User: The target is a DUF503 domain-containing protein from a Syntrophomonadaceae bacterium: MFVAYGKAEIYLPYSQSLKDKRMLVKGVIDRLRKRFSISVAEIDCHELRQRSIIGFSLVSHQNRDLENFLHVIEETLYFYSDQMEITSFHYEINDVFTP
The starting design is a 94-residue minibinder: MLSEAQVDAMKAEVRRRATEALDENAPNSSQATRNAAFQGANVMRRHGLTGDKRLFFDRVKAAGREGLDAVREFLREDLRATVEEILEAQRRAQ

Co-folded model of the target and the binder:
């Protein structure tokens, strides 16, 4: 079984309120959820107006599905690149429950 | 809308910031390449280059399949042409 998990750290230079930030972050999360049945949420910086950390994970029997998943995350982040900066992007793909 | 001087300043900063991201301690070359691409796009946005930057992302990732030295070479030698193609494509889409 393969598992992908990671996080994206985001800076929102034009966000002036928690409402602005949450609307943008919700938009990213909702767009990701349309493409995959994934676990995705804001995992940190909940009270910061201009920062967010989005966590994500997916399990599959095929490593290729997880590579496609990471590609979809990247495409979604590219879509929002005029409204946010991705200050770091980290992930791991592990084969778990192997002998 | 960007002047030639503004484009030159943007390219220099893209090269600097993306190279710094490559040199950071990433778990593997694929992650280093992705971080460099994101940092380059961040710089482009800061300098007023808005809209579709997929050509930049695609070319950085293509270079990254050949290794991090190929990404450094792309940033040094081919970034100017790539930025000019993005600007030209955006003009044609108006």
């Amino acid at each position: 079984m393969f598992v992908a998990y990671g996080k994206a750290e985001i800076y929102l230079p034009y966000s002036q309120s928690l409402k602005d930030k949450r609307m943008l972050v919700k938009g990213v999360i909702d767009r990701l959820r349309k493409r995959f049945s994934i676990s995705v949420a804001e995992i940190d910086c909940h009270e910061l107006r201009q920062r967010s950390i989005i966590g994500f994970s997916l399990v599959s029997h095929q490593n290729r599905d997880l590579e496609n998943f990471l590609h979809v995350i990247e495409e979604t982040l590219y879509f929002y690149s005029d409204q946010m900066e991705i200050t770091s992007f980290h992930y791991e793909i592990n084969d778990v429950f192997t002998p | 809308m960007l002047s030639e001087a503004q484009v030159d300043a943007m390219k220099a900063e893209v090269r600097r910031r993306a190279t710094e991201a490559l040199d950071e301690n990433a778990p593997n070359s694929s992650q280093a390449t992705r971080n460099a691409a994101f940092q380059g796009a961040n710089v482009m946005r800061r300098h007023g280059l808005t809209g579709d930057k997929r050509l930049f992302f695609d070319r950085v990732k293509a270079a990254g399949r050949e290794g991090l030295d190929a990404v450094r070479e792309f940033l040094r030698e081919d970034l100017r042409a790539t930025v000019e193609e993005i600007l030209e494509a955006q003009r044609r889409a108006q």
Where do they meet?

Model: The binder's second and third helices and their connecting loop cover a target helix bearing E74, L77, Y78 and D82, and the neighboring strand from E85 to Y91. All structures and outcomes here come from computation, not measurement. Each candidate is compared with the template, the best design so far.

User: Take N28F+F38M. Binder N28 grazes target Y91, while F38 packs against target E74, L77, I86 and F89.

Model: Predicted affinity falls sharply, and no reliable pose emerges. Methionine may fill that hydrophobic patch less well than a ring, though N28F could also be responsible.

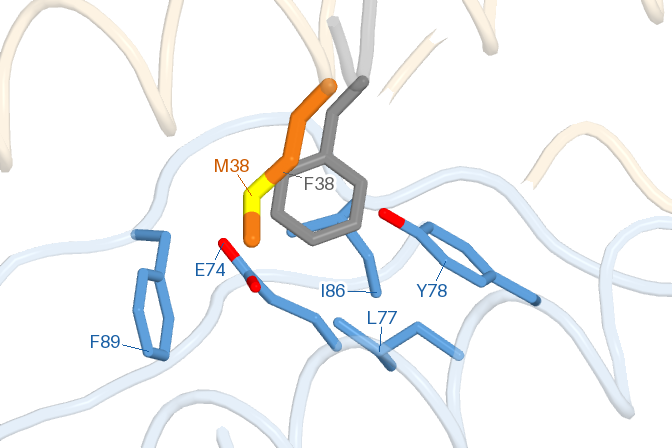
F38M beside target E74, L77, Y78, I86 and F89, with the old side chain gray, the new one orange and target residues blue. Dashes in these pictures mark polar contacts in a single prediction; the text counts only contacts that most of the models share.

User: What about Q39M+R45N? Binder Q39 brushes target I86 and T87. R45 hydrogen-bonds to target Y14, lies against D82 and forms a salt bridge with E85.

Model: The calculation strongly disfavors it and cannot place it with confidence. Asparagine lacks arginine's reach and charge, a plausible cost, but the swaps are not separated.

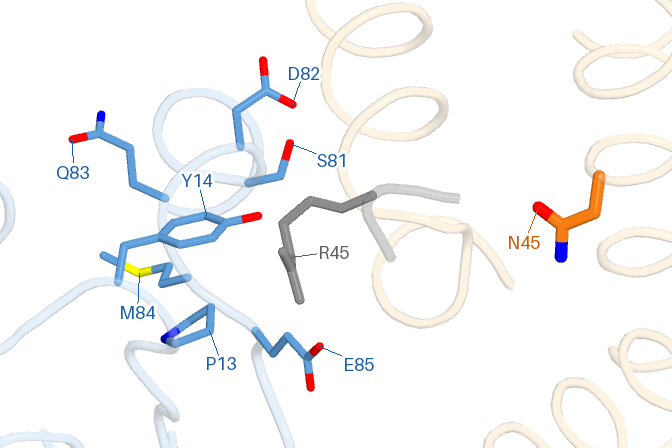
R45N laid onto the template's pose, near target Y14, D82 and E85.

User: And Q39R+R45E, replacing the same residues?

Model: It is predicted to bind far worse, again without a dependable pose. Glutamate would face the target's acidic D82 and E85, so repulsion is likely, whatever Q39R contributes.

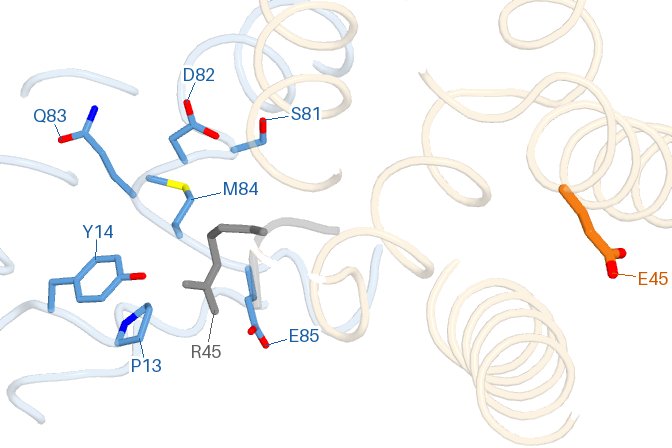
R45E laid onto the template's pose, near target Y14, D82 and E85.

User: Binder F57, on the third helix, rests against target Y78. What does F57I do?

Model: Predicted affinity drops steeply, leaving the pose uncertain. Isoleucine is still hydrophobic, which suggests that a flat ring matters beside target Y78.

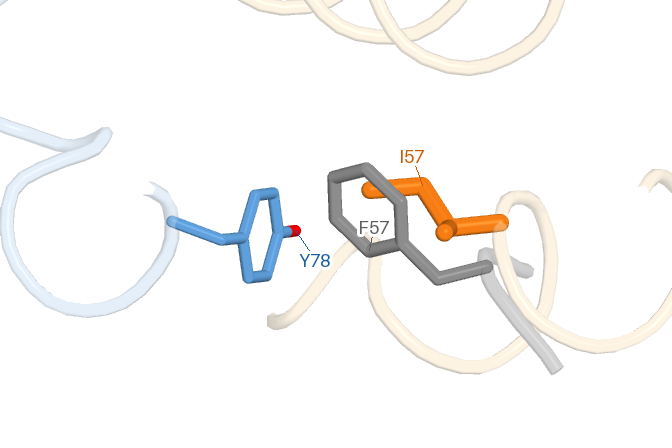
F57I next to target Y78.

User: Binder Q31 packs against target Y91 and hydrogen-bonds to its backbone. How does Q31E fare?

Model: It is heavily disfavored by the calculation, with no trustworthy pose. Glutamate keeps the shape but adds a charge and loses the amide's hydrogen-bond donor, which the target strand may need.

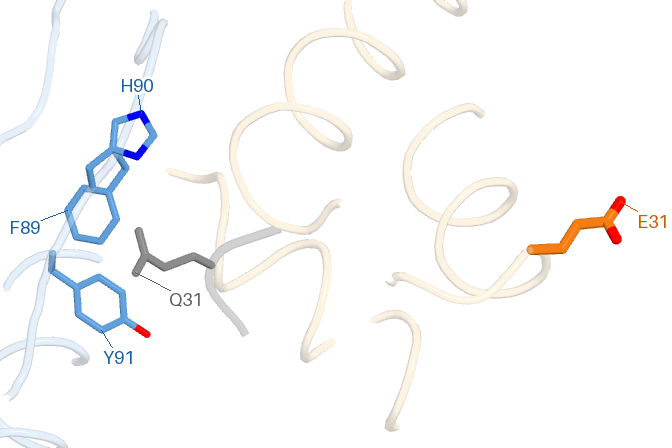
Q31E laid onto the template's pose, beside target F89, H90 and Y91.

User: Binder K61 makes a salt bridge with target E74. What happens with K61R?

Model: Predicted affinity rises, and this becomes the template. R61 pairs with both target E74 and E75 and leans on H71, probably because its broad charged tip spans more of the helix. Binder R34 and N35 also gain packing against target F89, though R34 loses its hydrogen bond to Y91.

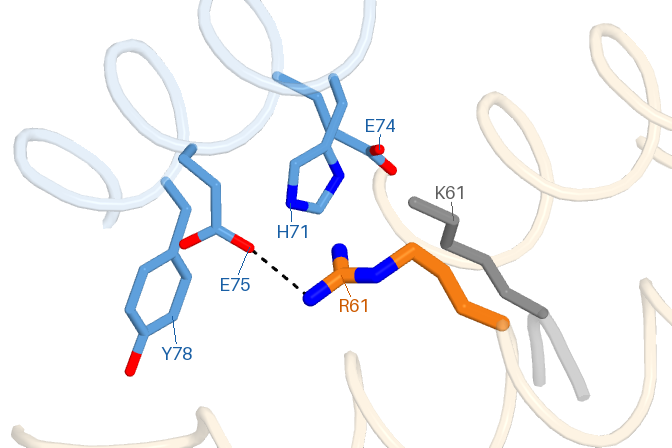
K61R among target H71, E74, E75 and Y78.

User: Consider Q31Y+K53Q. Binder Q31 now touches target H90 as well as Y91. K53, in the loop, has a salt bridge to target D82 and a backbone hydrogen bond to Y78.

Model: This candidate is predicted to bind much worse and has no convincing pose. Losing either the amide at 31 or the charge at 53 could explain it.

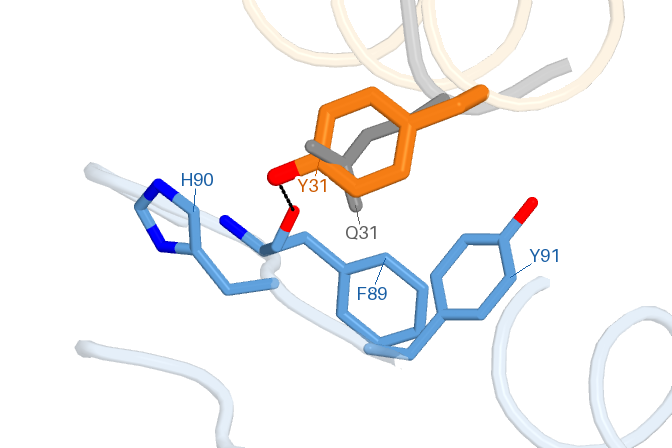
Q31Y beside target F89, H90 and Y91.

User: How about R45K+F57Q? Binder R45 still meets target Y14, D82 and E85, and F57 meets Y78.

Model: Predicted affinity falls a long way, and the placement is unreliable. Lysine keeps the charge but offers fewer hydrogen bonds. Glutamine removes the ring, as F57I does, so the lysine cannot be judged separately.

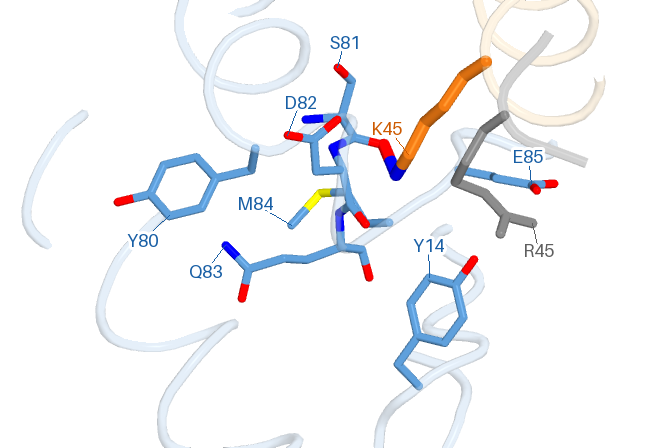
R45K near target Y14, D82 and E85.

User: And R34M+F57Y? Binder R34 lies against target L70 and F89 and pairs with E74, while F57 touches Y78.

Model: The calculation favors it, and both swaps enter the template. M34 keeps the packing without the salt bridge, and Y57 reaches target E74 and E75 as well as Y78. Binder A41 also meets target Y78. Better nonpolar packing may be the reason, but neither swap earns the credit alone.

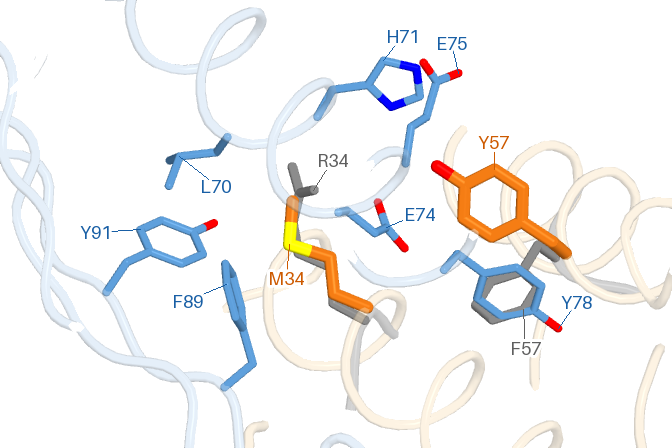
R34M+F57Y with target L70, E74, E75, Y78 and F89.

User: Binder R46 forms a salt bridge with target E85. What about R46H?

Model: It is predicted to bind far worse. H46 still touches and hydrogen-bonds to target E85, but the salt bridge is gone, as is the one from binder R61 to target E74. A mostly neutral histidine probably suits this acidic spot poorly.

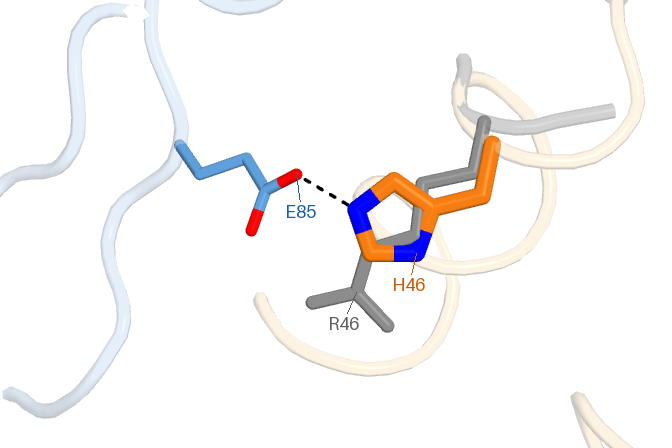
R46H beside target E85.

User: Binder F38 now sits against target E74, L77, Y78, I86 and F89. How does F38Y do?

Model: Predicted affinity falls. Y38 keeps those neighbors and adds a hydrogen bond to the backbone of target E74. Burying a hydroxyl in this hydrophobic patch may cost more than the bond returns.

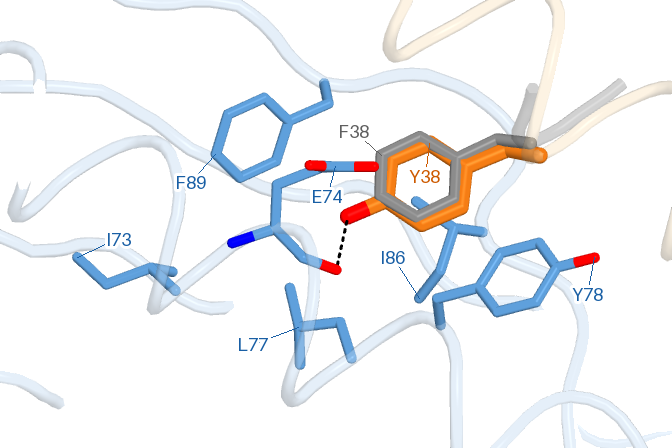
F38Y among target E74, L77, Y78, I86 and F89.

User: Binder R61 now packs and hydrogen-bonds with target H71 and pairs with E74. What about R61A?

Model: The calculation disfavors it by a wide margin and finds no secure pose. Alanine has neither the length nor the charge, and both likely help on this part of the target helix.

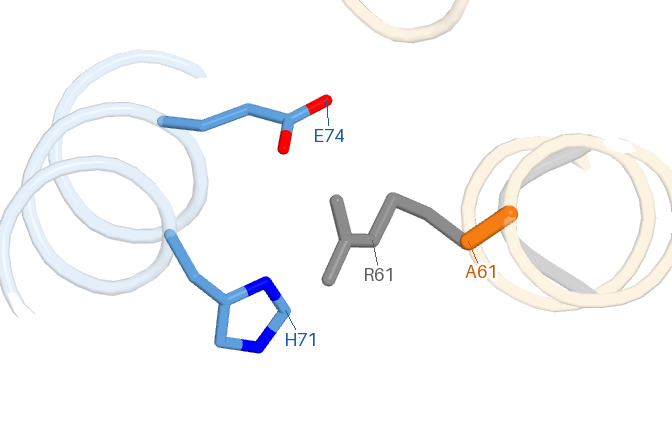
R61A laid onto the template's pose, near target H71 and E74.

User: Binder Y57 lies against target E74, E75 and Y78. What does Y57H do?

Model: It is predicted to bind better and becomes the template. H57 gives up target E75, still packs against E74 and Y78, and hydrogen-bonds to E74. Histidine seems to supply both a flat ring and a partner for the acid.

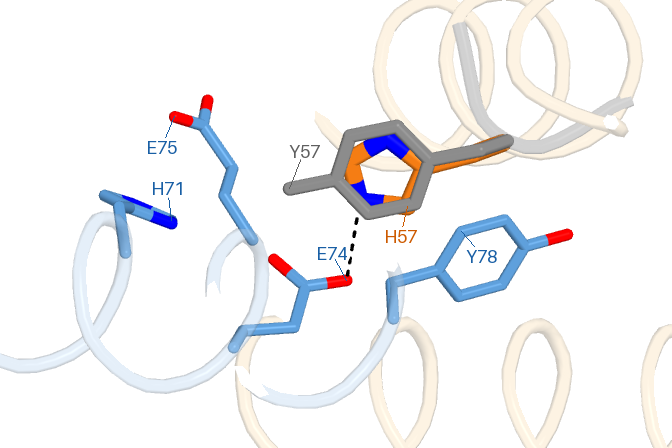
Y57H among target H71, E74, E75 and Y78.

User: M34R+R61K restores two starting residues. In this template, binder M34 touches target L70, H71, E74 and F89, and R61 rests on H71. How does it fare?

Model: Predicted affinity declines, so M34 and R61 stay. R34 forms salt bridges with target E67 and E74, and K61 with E74, while binder G51 loses its backbone hydrogen bond to target D82. Added salt bridges evidently guarantee nothing. The result fits the earlier preference for R61, but does not isolate position 34.

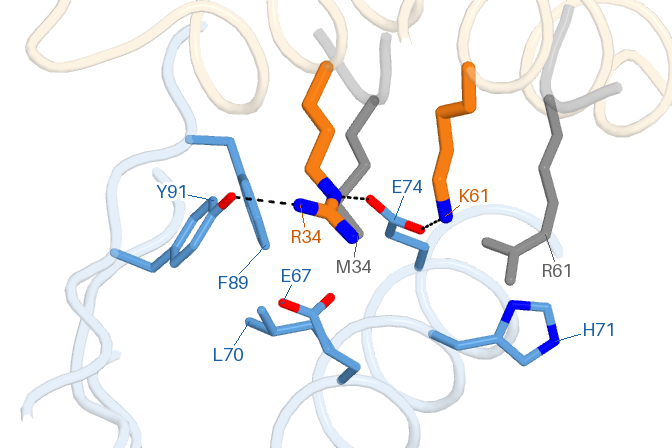
M34R+R61K with target E67, L70, H71, E74, F89 and Y91.

User: What about N35S+K53A? Binder N35 packs against target F89 and hydrogen-bonds to its backbone, and K53 engages target Y78 and D82.

Model: It is predicted to bind much worse, with no credible pose. Serine may be too short to reach the strand, and alanine cannot pair with target D82. Either loss could be responsible.

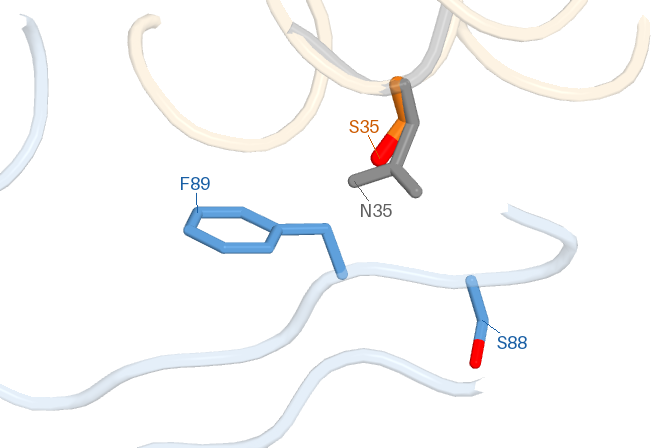
N35S laid onto the template's pose, near target S88 and F89.

User: And K11I+S29P? Neither binder K11, in the first helix, nor S29, at the start of the second, touches the target consistently.

Model: The calculation favors this candidate, and it becomes the template. Neither new residue makes a steady contact, although binder Q31 gains packing against target F89, and T50 against D82. Proline might steady the start of the helix, but the contacts do not explain the gain.

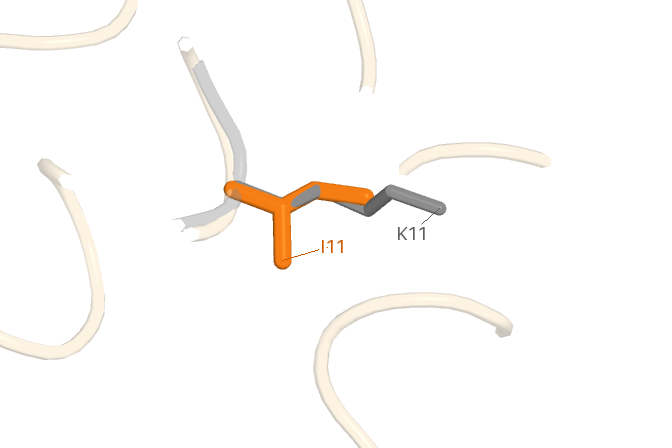
K11I, with no target residue close enough to be drawn.

User: Which design is best overall?

Model: The one carrying K11I+S29P+R34M+F57H+K61R, which has a confidently modelled interface and is predicted to bind far better than the start: MLSEAQVDAMIAEVRRRATEALDENAPNPSQATMNAAFQGANVMRRHGLTGDKRLFHDRVRAAGREGLDAVREFLREDLRATVEEILEAQRRAQ

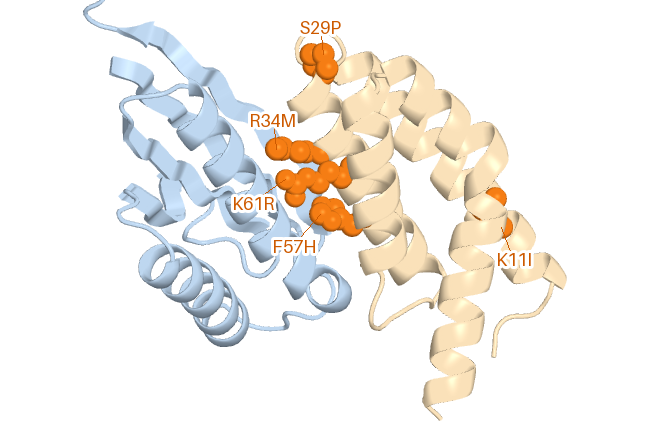
The final complex, with the target pale blue, the binder pale orange and the side chains that differ from the start as orange spheres.

User: What does this target want from a binder?

Model: The predictions favor a hydrophobic center with polar and positive side chains around it. Binder F38 covers target L77, I86 and F89, with M34 alongside, though methionine's own contribution is unresolved. Position 57 does best with a ring against target Y78, particularly a histidine that also bonds to E74.

Along the target strand, the favored designs keep the amides of binder Q31, N35 and N42, which hydrogen-bond to the backbone. They also meet the target's acids with positive charges: binder R45 and R46 at E85, K53 at D82, and R61 near E74 and E75. Support for binder N35, R45 and K53 comes from paired swaps, and N42 is untested.

The calculation argues against an acid at binder position 31, a hydroxyl on the ring at 38, histidine at 46, isoleucine at 57 and alanine at 61.